Interviewer: An isoleucine on a loop of this cupin type-1 domain-containing protein from bacteria sits right beside an aspartate, offering a binder grease and charge side by side. These are the sequences.

Target: MTEPQIHLFKDDGIIPNHPTLPLLYYQNAVELNGTDDAAVFERLFYNNNWKGSWRNGVYPFPHYHAAAHEVLGVYSGTGQIRLGGSNGIITKVQPGDVIIIPAGVGHENLGASIDFGVVGAYPPGQTPDVQHGDPKERKWVLDAIDKVPLPISDPVFGATGPLLFHWQ

Starting binder, an 85-residue minibinder: VSRSRSRSAAERLRRQLERMRRRAERDDSDDPDRRALRRYALDMIDQALDAVDRGEYDLAKLLRAVQRAERMFDADYYDDRRRRQ

Predicted starting complex, target first:
């Protein structure tokens, strides 16, 4: 029961999204017990070769990363997140959820519980930038997104996980 | 007994939240994304103040939640400078 939702988002003129890599959303994919749940995600992502983890929320403005793919694991609270820019989707995320966000794919916190918290992580060597959809940088960001290397493993399911079938 | 210790911790958290609120209120950036972040931080702080007043939440958990919002606000300071260059 861990089949991801798959969302391929088209470029909306401001948020580029990704032309070929879909966003993967795993609902309730990680079992949490209320004790040090952020560390559960940190260990899981690290063991699956997604590094550089941090604990925080999601910015409440539309943004994307041109230089990195990103995974978010929800360890606390709930959030209403817009994914894929203005023509994307709005979903309510909860603890145990995992969102795999391709470079270029927009995300925005539309509202969250006070205790909302995520662990973020990235494939090795990828460091996120924060892009706001500036038209002056659009050609540059499209080129950068195209060059971001694919990860070698799914952050939840490892070397044979669904990510590897969907991100080719 | 436990309620008395909670009230003292709640008073300390309230003062910290009020300091954080004043800091966010002083930010007067014209950037729409920074303004959205300021509104978000103030909303989180106000929710935490309400929770403190009602005694409904684990105070350590509330503090951690607001500290996360503050870290986002601080991190965006450098991004905001970059966008304006």
């Amino acid at each position: 029961m861990t089949e991801p939702q798959i969302h391929l988002f088209k470029d909306d003129g401001i948020i580029p999204n990704h032309p070929t890599l879909p966003l993967l959303y795993y609902q309730n994919a990680v079992e949490l017990n209320g004790t040090d749940d952020a560390a559960v995600f940190e260990r899981l992502f690290y063991n699956n070769n997604w590094k550089g983890s941090w604990r925080n929320g999601v910015y409440p403005f539309p943004h994307y990363h041109a230089a990195a793919h990103e995974v978010l694991g929800v360890y606390s609270g709930t959030g209403q997140i817009r994914l894929g820019g203005s023509n994307g989707i709005i979903t309510k995320v909860q603890p145990g959820d995992v969102i795999i966000i391709p470079a270029g794919v927009g995300h925005e916190n539309l509202g969250a519980s006070i205790d909302f918290g995520v662990v973020g992580a990235y494939p090795p060597g990828q460091t996120p930038d924060v892009q706001h959809g500036d038209p002056k940088e659009r050609k540059w960001v499209l080129d950068a997104i195209d060059k971001v290397p694919l990860p070698i493993s799914d952050p939840v399911f490892g070397a044979t996980g669904p990510l590897l079938f969907h991100w080719q | 007994v436990s309620r008395s210790r909670s009230r003292s911790a709640a008073e300390r958290l309230r003062r910290q939240l009020e300091r954080m609120r004043r800091r966010a209120e002083r930010d007067d950036s014209d950037d729409p994304d920074r303004r959205a972040l300021r509104r978000y931080a103030l909303d989180m702080i106000d929710q935490a103040l309400d929770a403190v007043d009602r005694g409904e939440y684990d105070l350590a958990k509330l503090l951690r939640a607001v500290q996360r919002a503050e870290r986002m606000f601080d991190a965006d300071y450098y991004d905001d400078r970059r966008r304006r260059q």

How do the two meet?

Designer: Binder helices 2 and 3 gather around that isoleucine, the target's Ile114, and also cover its Tyr59, Pro60 and Phe61, while the binder's tail reaches target His132. Every structure and effect here is computed by a structure prediction model, not measured. Each variant is compared with the parent sequence, meaning the best design so far.

Interviewer: How does S4D+R68V compare with the parent sequence in affinity?

Designer: It is predicted to fall short. Binder Arg68, on helix 3, lies against target Asn56 and Gly117 and hydrogen bonds to Tyr75 and the backbone of Asp115 and Phe116. Valine is short and has no side-chain donors, so it only grazes that area, and the pose shifts. Position 4 has no steady target contact either way, which makes R68V the likelier cause, though it isn't tested alone.

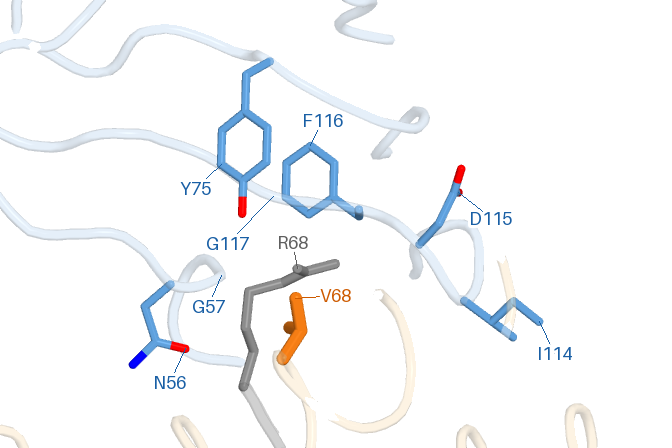
Binder edit R68V near target Asn56, Tyr75, Asp115 and Phe116, with the old side chain gray, the new one orange and target residues blue. Each close-up shows one of several predicted models, with close polar atoms joined by dashes; the discussion ignores those that don't recur across predictions.

Interviewer: Say we engineer A75V into the binder. Gain, loss, or no real change?

Designer: A predicted loss. Ala75, in the binder loop after helix 3, just brushes target Tyr59, and valine makes no steady contact. The pose shifts, and binder Asp79 and Arg83 lose their hydrogen bonds to target His132, although binder Tyr77 and Arg81 find new contacts. Perhaps the branched side chain changes how the loop sits.

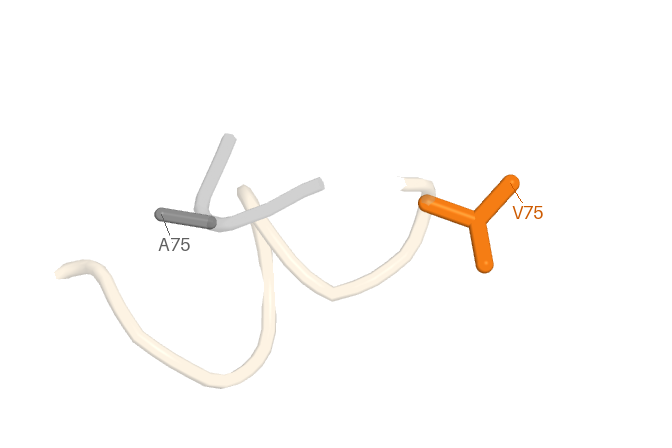
Binder edit A75V, with the old binder overlaid on the new pose and no target residue near enough to draw.

Interviewer: In which direction does M44D+R82L shift affinity?

Designer: Sharply downward, by the prediction, with no reliable pose left. Binder Met44, on helix 2, rests against target Ile114, while Arg82 in helix 4 only skims target Val130 and Glu137. Putting a charged aspartate against an isoleucine is the more plausible problem, but the two edits can't be separated.

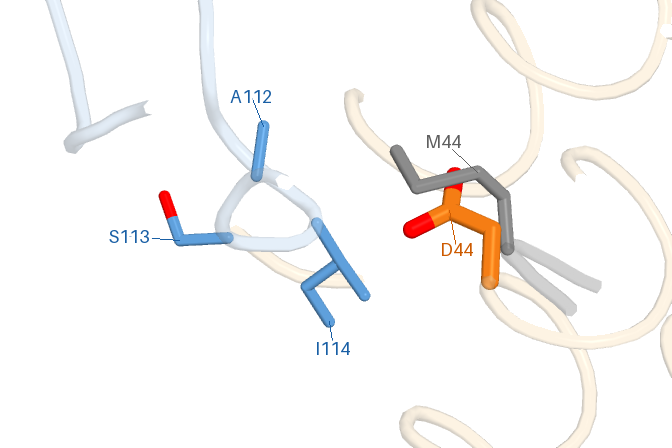
Binder edit M44D beside target Ala112, Ser113 and Ile114.

Interviewer: Does L37D+R68K bind more tightly or more loosely than the parent sequence?

Designer: Far more loosely, the model suggests, and it can't place the binder with confidence. Binder Leu37, on helix 2, covers target Tyr59, Pro60 and Phe61, a nonpolar surface ill suited to aspartate. Lysine keeps the charge of binder Arg68 but lacks the broad guanidinium group that bonds to several partners at once. Either edit, or both, could be responsible.

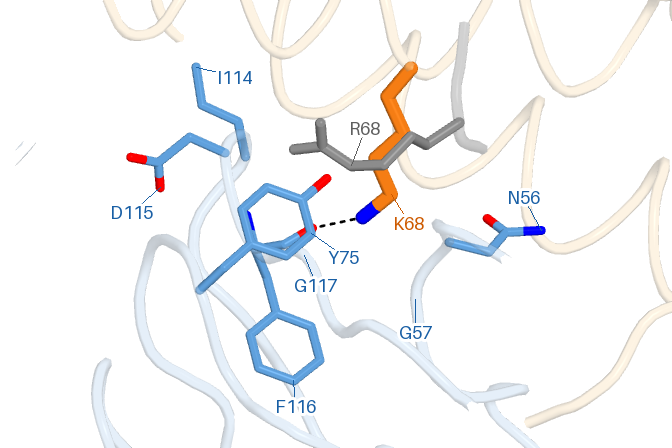
Binder edit R68K near target Asn56, Tyr75, Asp115 and Phe116.

Interviewer: Will the target be bound less tightly after R68V+D79G?

Designer: Yes, less tightly, as modelled. Valine again gives up the hydrogen bonds of binder Arg68, and glycine removes the one from Asp79, in the binder loop, to target His132. The pose shifts and binder Arg83 leaves His132 too. New contacts, such as binder Ala36 against target Phe61, apparently don't compensate.

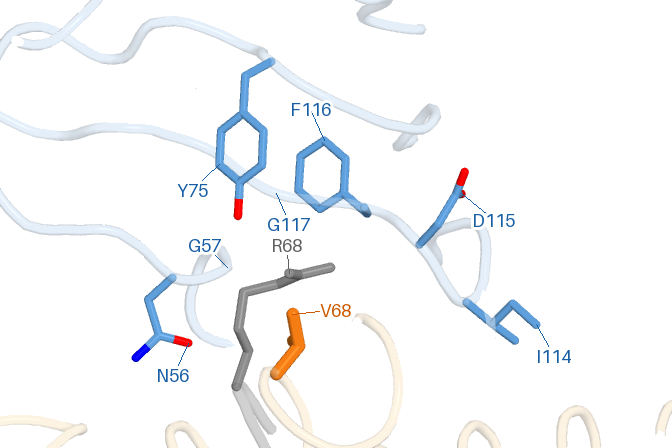
Binder edit R68V, from the R68V+D79G variant, near target Asn56, Tyr75 and Phe116.

Interviewer: How does D79G alone compare with the parent sequence?

Designer: It also falls short in the prediction, so this edit has a cost of its own. Both binder Asp79 and Arg83 lose their hold on target His132. I infer that the aspartate helps position the tail, and that flexible glycine leaves it looser with nothing to replace those contacts.

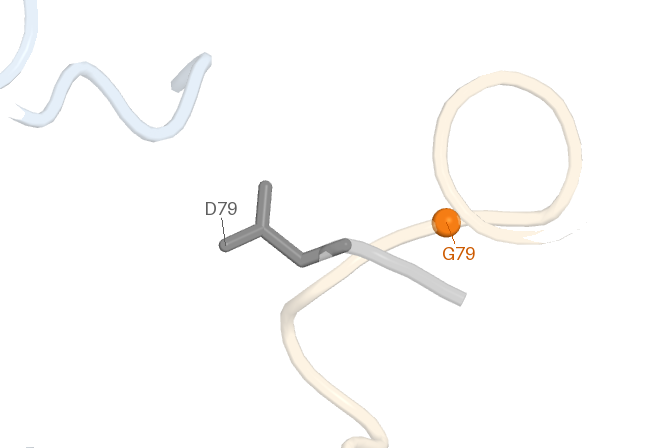
Binder edit D79G, with the old binder laid over the new pose and no target residue within drawing range.

Interviewer: Suppose we introduce Y40I+D79W. Gain, loss, or no real change?

Designer: A large computed loss, with no trustworthy pose. Binder Tyr40, on helix 2, lays its ring against target Pro60, and isoleucine has no such flat face. Tryptophan replaces binder Asp79, a hydrogen-bond partner of target His132, with something much bulkier. I can't divide the blame.

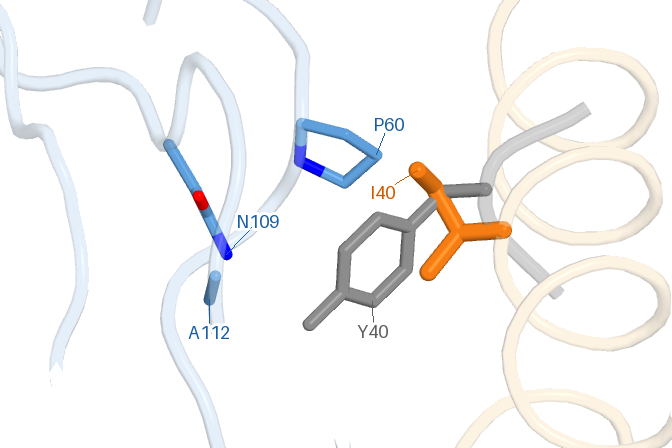
Binder edit Y40I near target Pro60, Asn109 and Ala112.

Interviewer: Which way does A69L+R83A move affinity?

Designer: Upward; affinity likely rises, and this becomes the parent sequence. Binder position 69, on helix 3, has no steady target contact before or after, and alanine at 83, in helix 4, gives up the arginine's packing and hydrogen bond with target His132. The pose shifts so that binder Tyr77 settles against target Tyr59, Phe61 and His132. Meanwhile binder Leu37 leaves Tyr59 and Phe61, and Asp79 loses its bond to His132. The new aromatic packing may outweigh those losses, but neither edit can be credited alone.

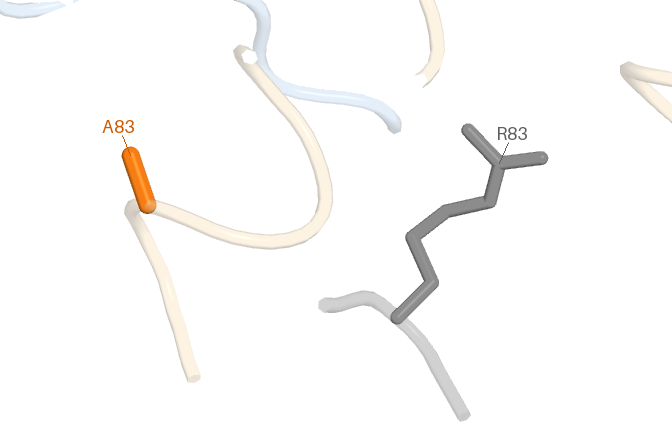
Binder edit R83A, with the old binder superimposed on the new pose and no target residue close enough to show.

Interviewer: Does R81W bind more tightly or more loosely than this new parent sequence?

Designer: Much more loosely, according to the model. Binder Arg81, in helix 4, has no steady target contact, whereas tryptophan reaches target Pro128 and Val130. But the pose shifts, binder Tyr77 comes off target Tyr59 and Phe61, and binder Arg71 loses its hydrogen bond to the backbone of target Arg55. The new packing seems a poor trade, even with a salt bridge gained between binder Lys61 and target Asp115.

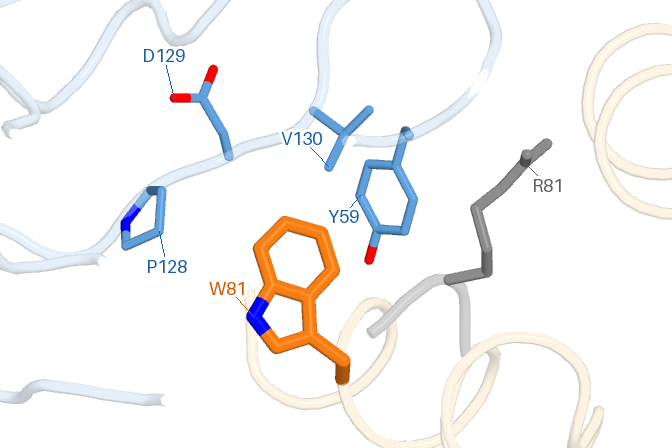
Binder edit R81W near target Tyr59, Pro128 and Val130, with the old binder overlaid on the new pose.

Interviewer: Will the target be held less tightly after D80Y?

Designer: No, about equally tightly in the prediction, and the parent sequence stays. Binder Asp80, in helix 4, lightly touches target Tyr59, and tyrosine finds no steady partner. Binder Tyr77 also loses its packing with target Tyr59 and Phe61, so the contacts don't explain the unchanged result.

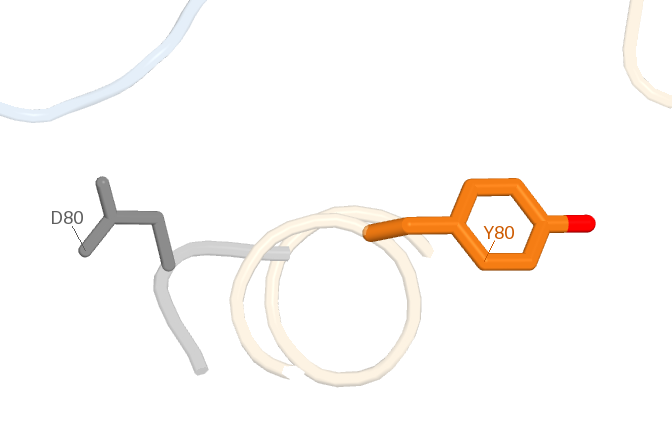
Binder edit D80Y, with the old binder laid over the new pose and no target residue near enough to appear.

Interviewer: How does Y77M compare with the parent sequence?

Designer: It is predicted to outperform it, and the edit is carried forward. Methionine at this binder loop position keeps the tyrosine's contacts with target Tyr59, Phe61 and His132, and its backbone adds a hydrogen bond to His132. A slimmer, flexible side chain probably fits among the rings while letting the loop come into bonding position.

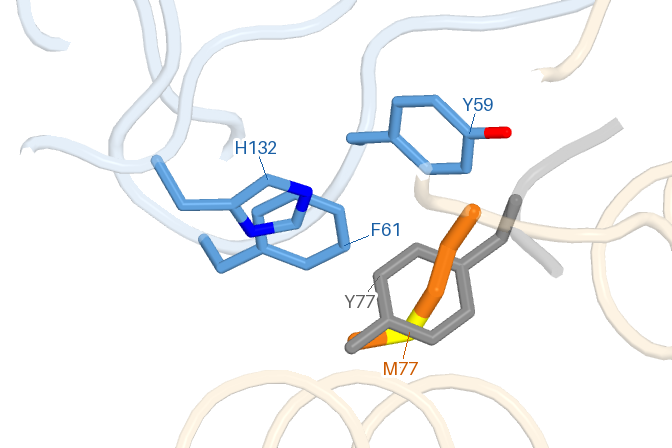
Binder edit Y77M among target Tyr59, Phe61 and His132.

Interviewer: Say we add Y40W. Gain, loss, or no real change?

Designer: A large predicted loss. In the current parent sequence, binder Tyr40 lies against target Pro60 and Asn109 and hydrogen bonds to Asn109. Tryptophan keeps only Pro60. The pose shifts, binder Gln47 loses its bonds to the backbone of target Ala112 and Ile114, and binder Leu62 leaves Ile114. Tyrosine's size and hydroxyl both seem to suit this spot.

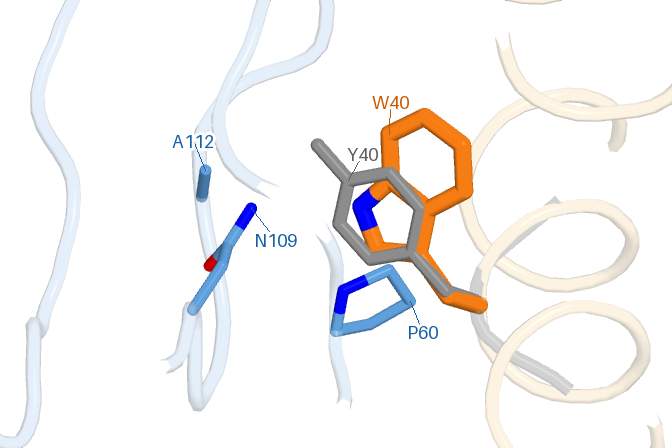
Binder edit Y40W beside target Pro60, Asn109 and Ala112.

Interviewer: In which direction does D76L+R84Q shift affinity?

Designer: Downward; affinity likely drops a long way. In the binder loop, Asp76 only brushes target Tyr59, while leucine reaches Phe61, and neighbouring Met77 loses its packing with Tyr59 and Phe61 and its bond to His132. In helix 4, binder Arg84 lies against target Trp54 and hydrogen bonds to Tyr122, and the shorter, neutral glutamine does neither. Leucine may displace the methionine, but either edit could account for the drop.

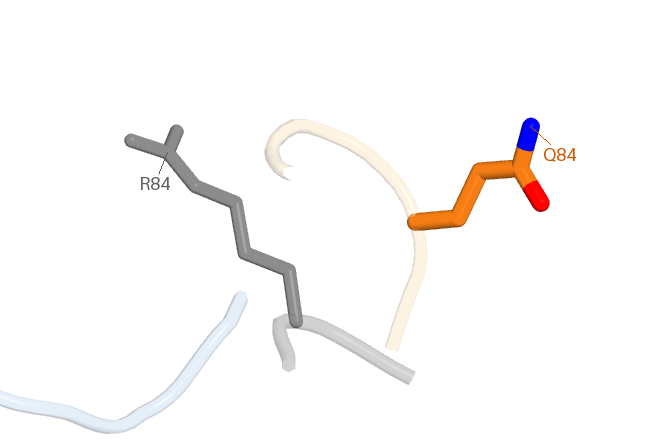
Binder edit R84Q, with the old binder overlaid on the new pose and no target residue close enough to draw.

Interviewer: Does K61Q bind more tightly or more loosely?

Designer: Neither; it is expected to bind about as well, and the edit isn't kept. Binder Lys61, on helix 3, forms a salt bridge with target Asp115 in the starting design, but here it merely grazes target Gly34. Glutamine has no steady contact, so the charge seems dispensable in this pose. Binder Met44 leaves target Ala112 and binder Leu62 leaves Ile114, at no evident cost.

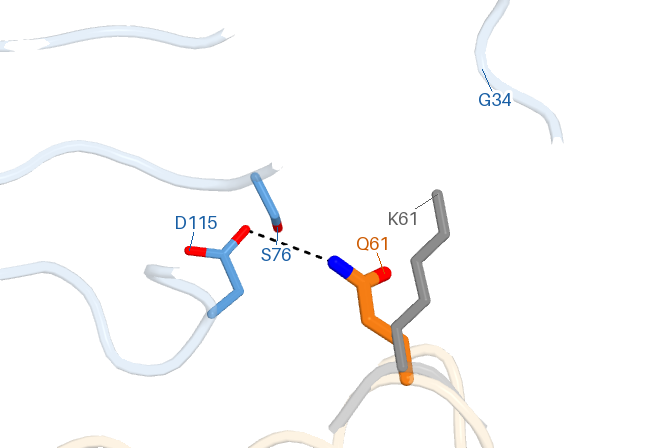
Binder edit K61Q near target Gly34, Ser76 and Asp115.

Interviewer: With Met77 in place, will the target be bound less tightly after R81W?

Designer: Yes, less tightly in the model, though the drop is smaller than before. Binder Arg81 just skims target Thr127, while tryptophan lies against Pro128 and Asp129 and hydrogen bonds to the Pro128 backbone. Those added contacts don't explain the loss. On both backgrounds, tryptophan touches more of the target yet fares worse.

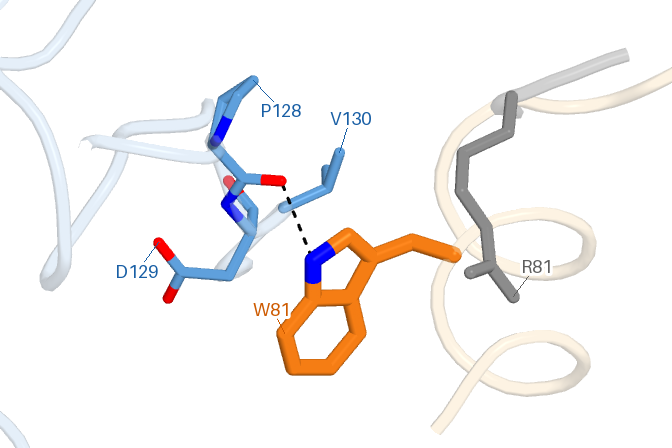
Binder edit R81W near target Pro128, Asp129 and Val130, with the old binder superimposed on the new pose.

Interviewer: Which design comes out best overall?

Designer: The one carrying A69L+Y77M+R83A. It is predicted to bind far better than the start, with a confidently modelled interface.

Its sequence is: VSRSRSRSAAERLRRQLERMRRRAERDDSDDPDRRALRRYALDMIDQALDAVDRGEYDLAKLLRAVQRLERMFDADMYDDRRARQ

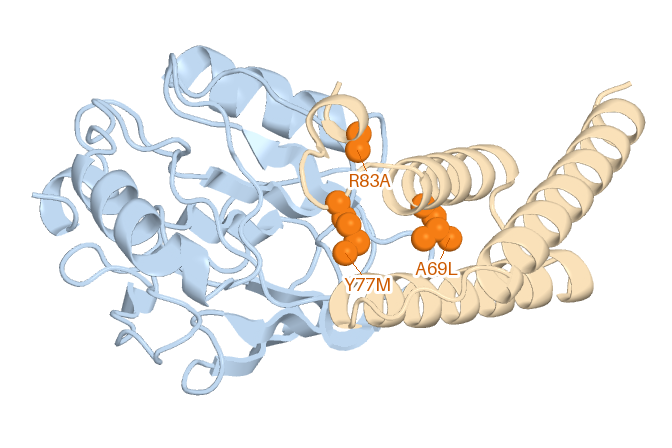
The whole final complex, with the target pale blue, the binder pale orange and side chains that differ from the start as orange spheres.

Interviewer: So what does this target want from a binder?

Designer: The predictions favor nonpolar cover for target Ile114, supplied by binder Met44, Ala48 and Leu62, with Gln47 bonding to the target backbone there. They favor tyrosine at binder position 40, against target Pro60 and Asn109, with Leu37 also on Pro60. Arginine at 68 bonds to target Tyr75 and the backbone of Asp115 and Phe116, and flexible methionine at 77 suits target Tyr59, Phe61 and His132. At the edges, binder Asp33 bonds to target His132, Arg71 to the Arg55 backbone, and Arg84 to Tyr122.

The predictions discourage tryptophan at binder positions 40 and 81, valine at 75 and glycine at 79. With less certainty, since those edits come in pairs, they also argue against aspartate at 37 or 44, replacing Arg68 or Arg84, and leucine at 76.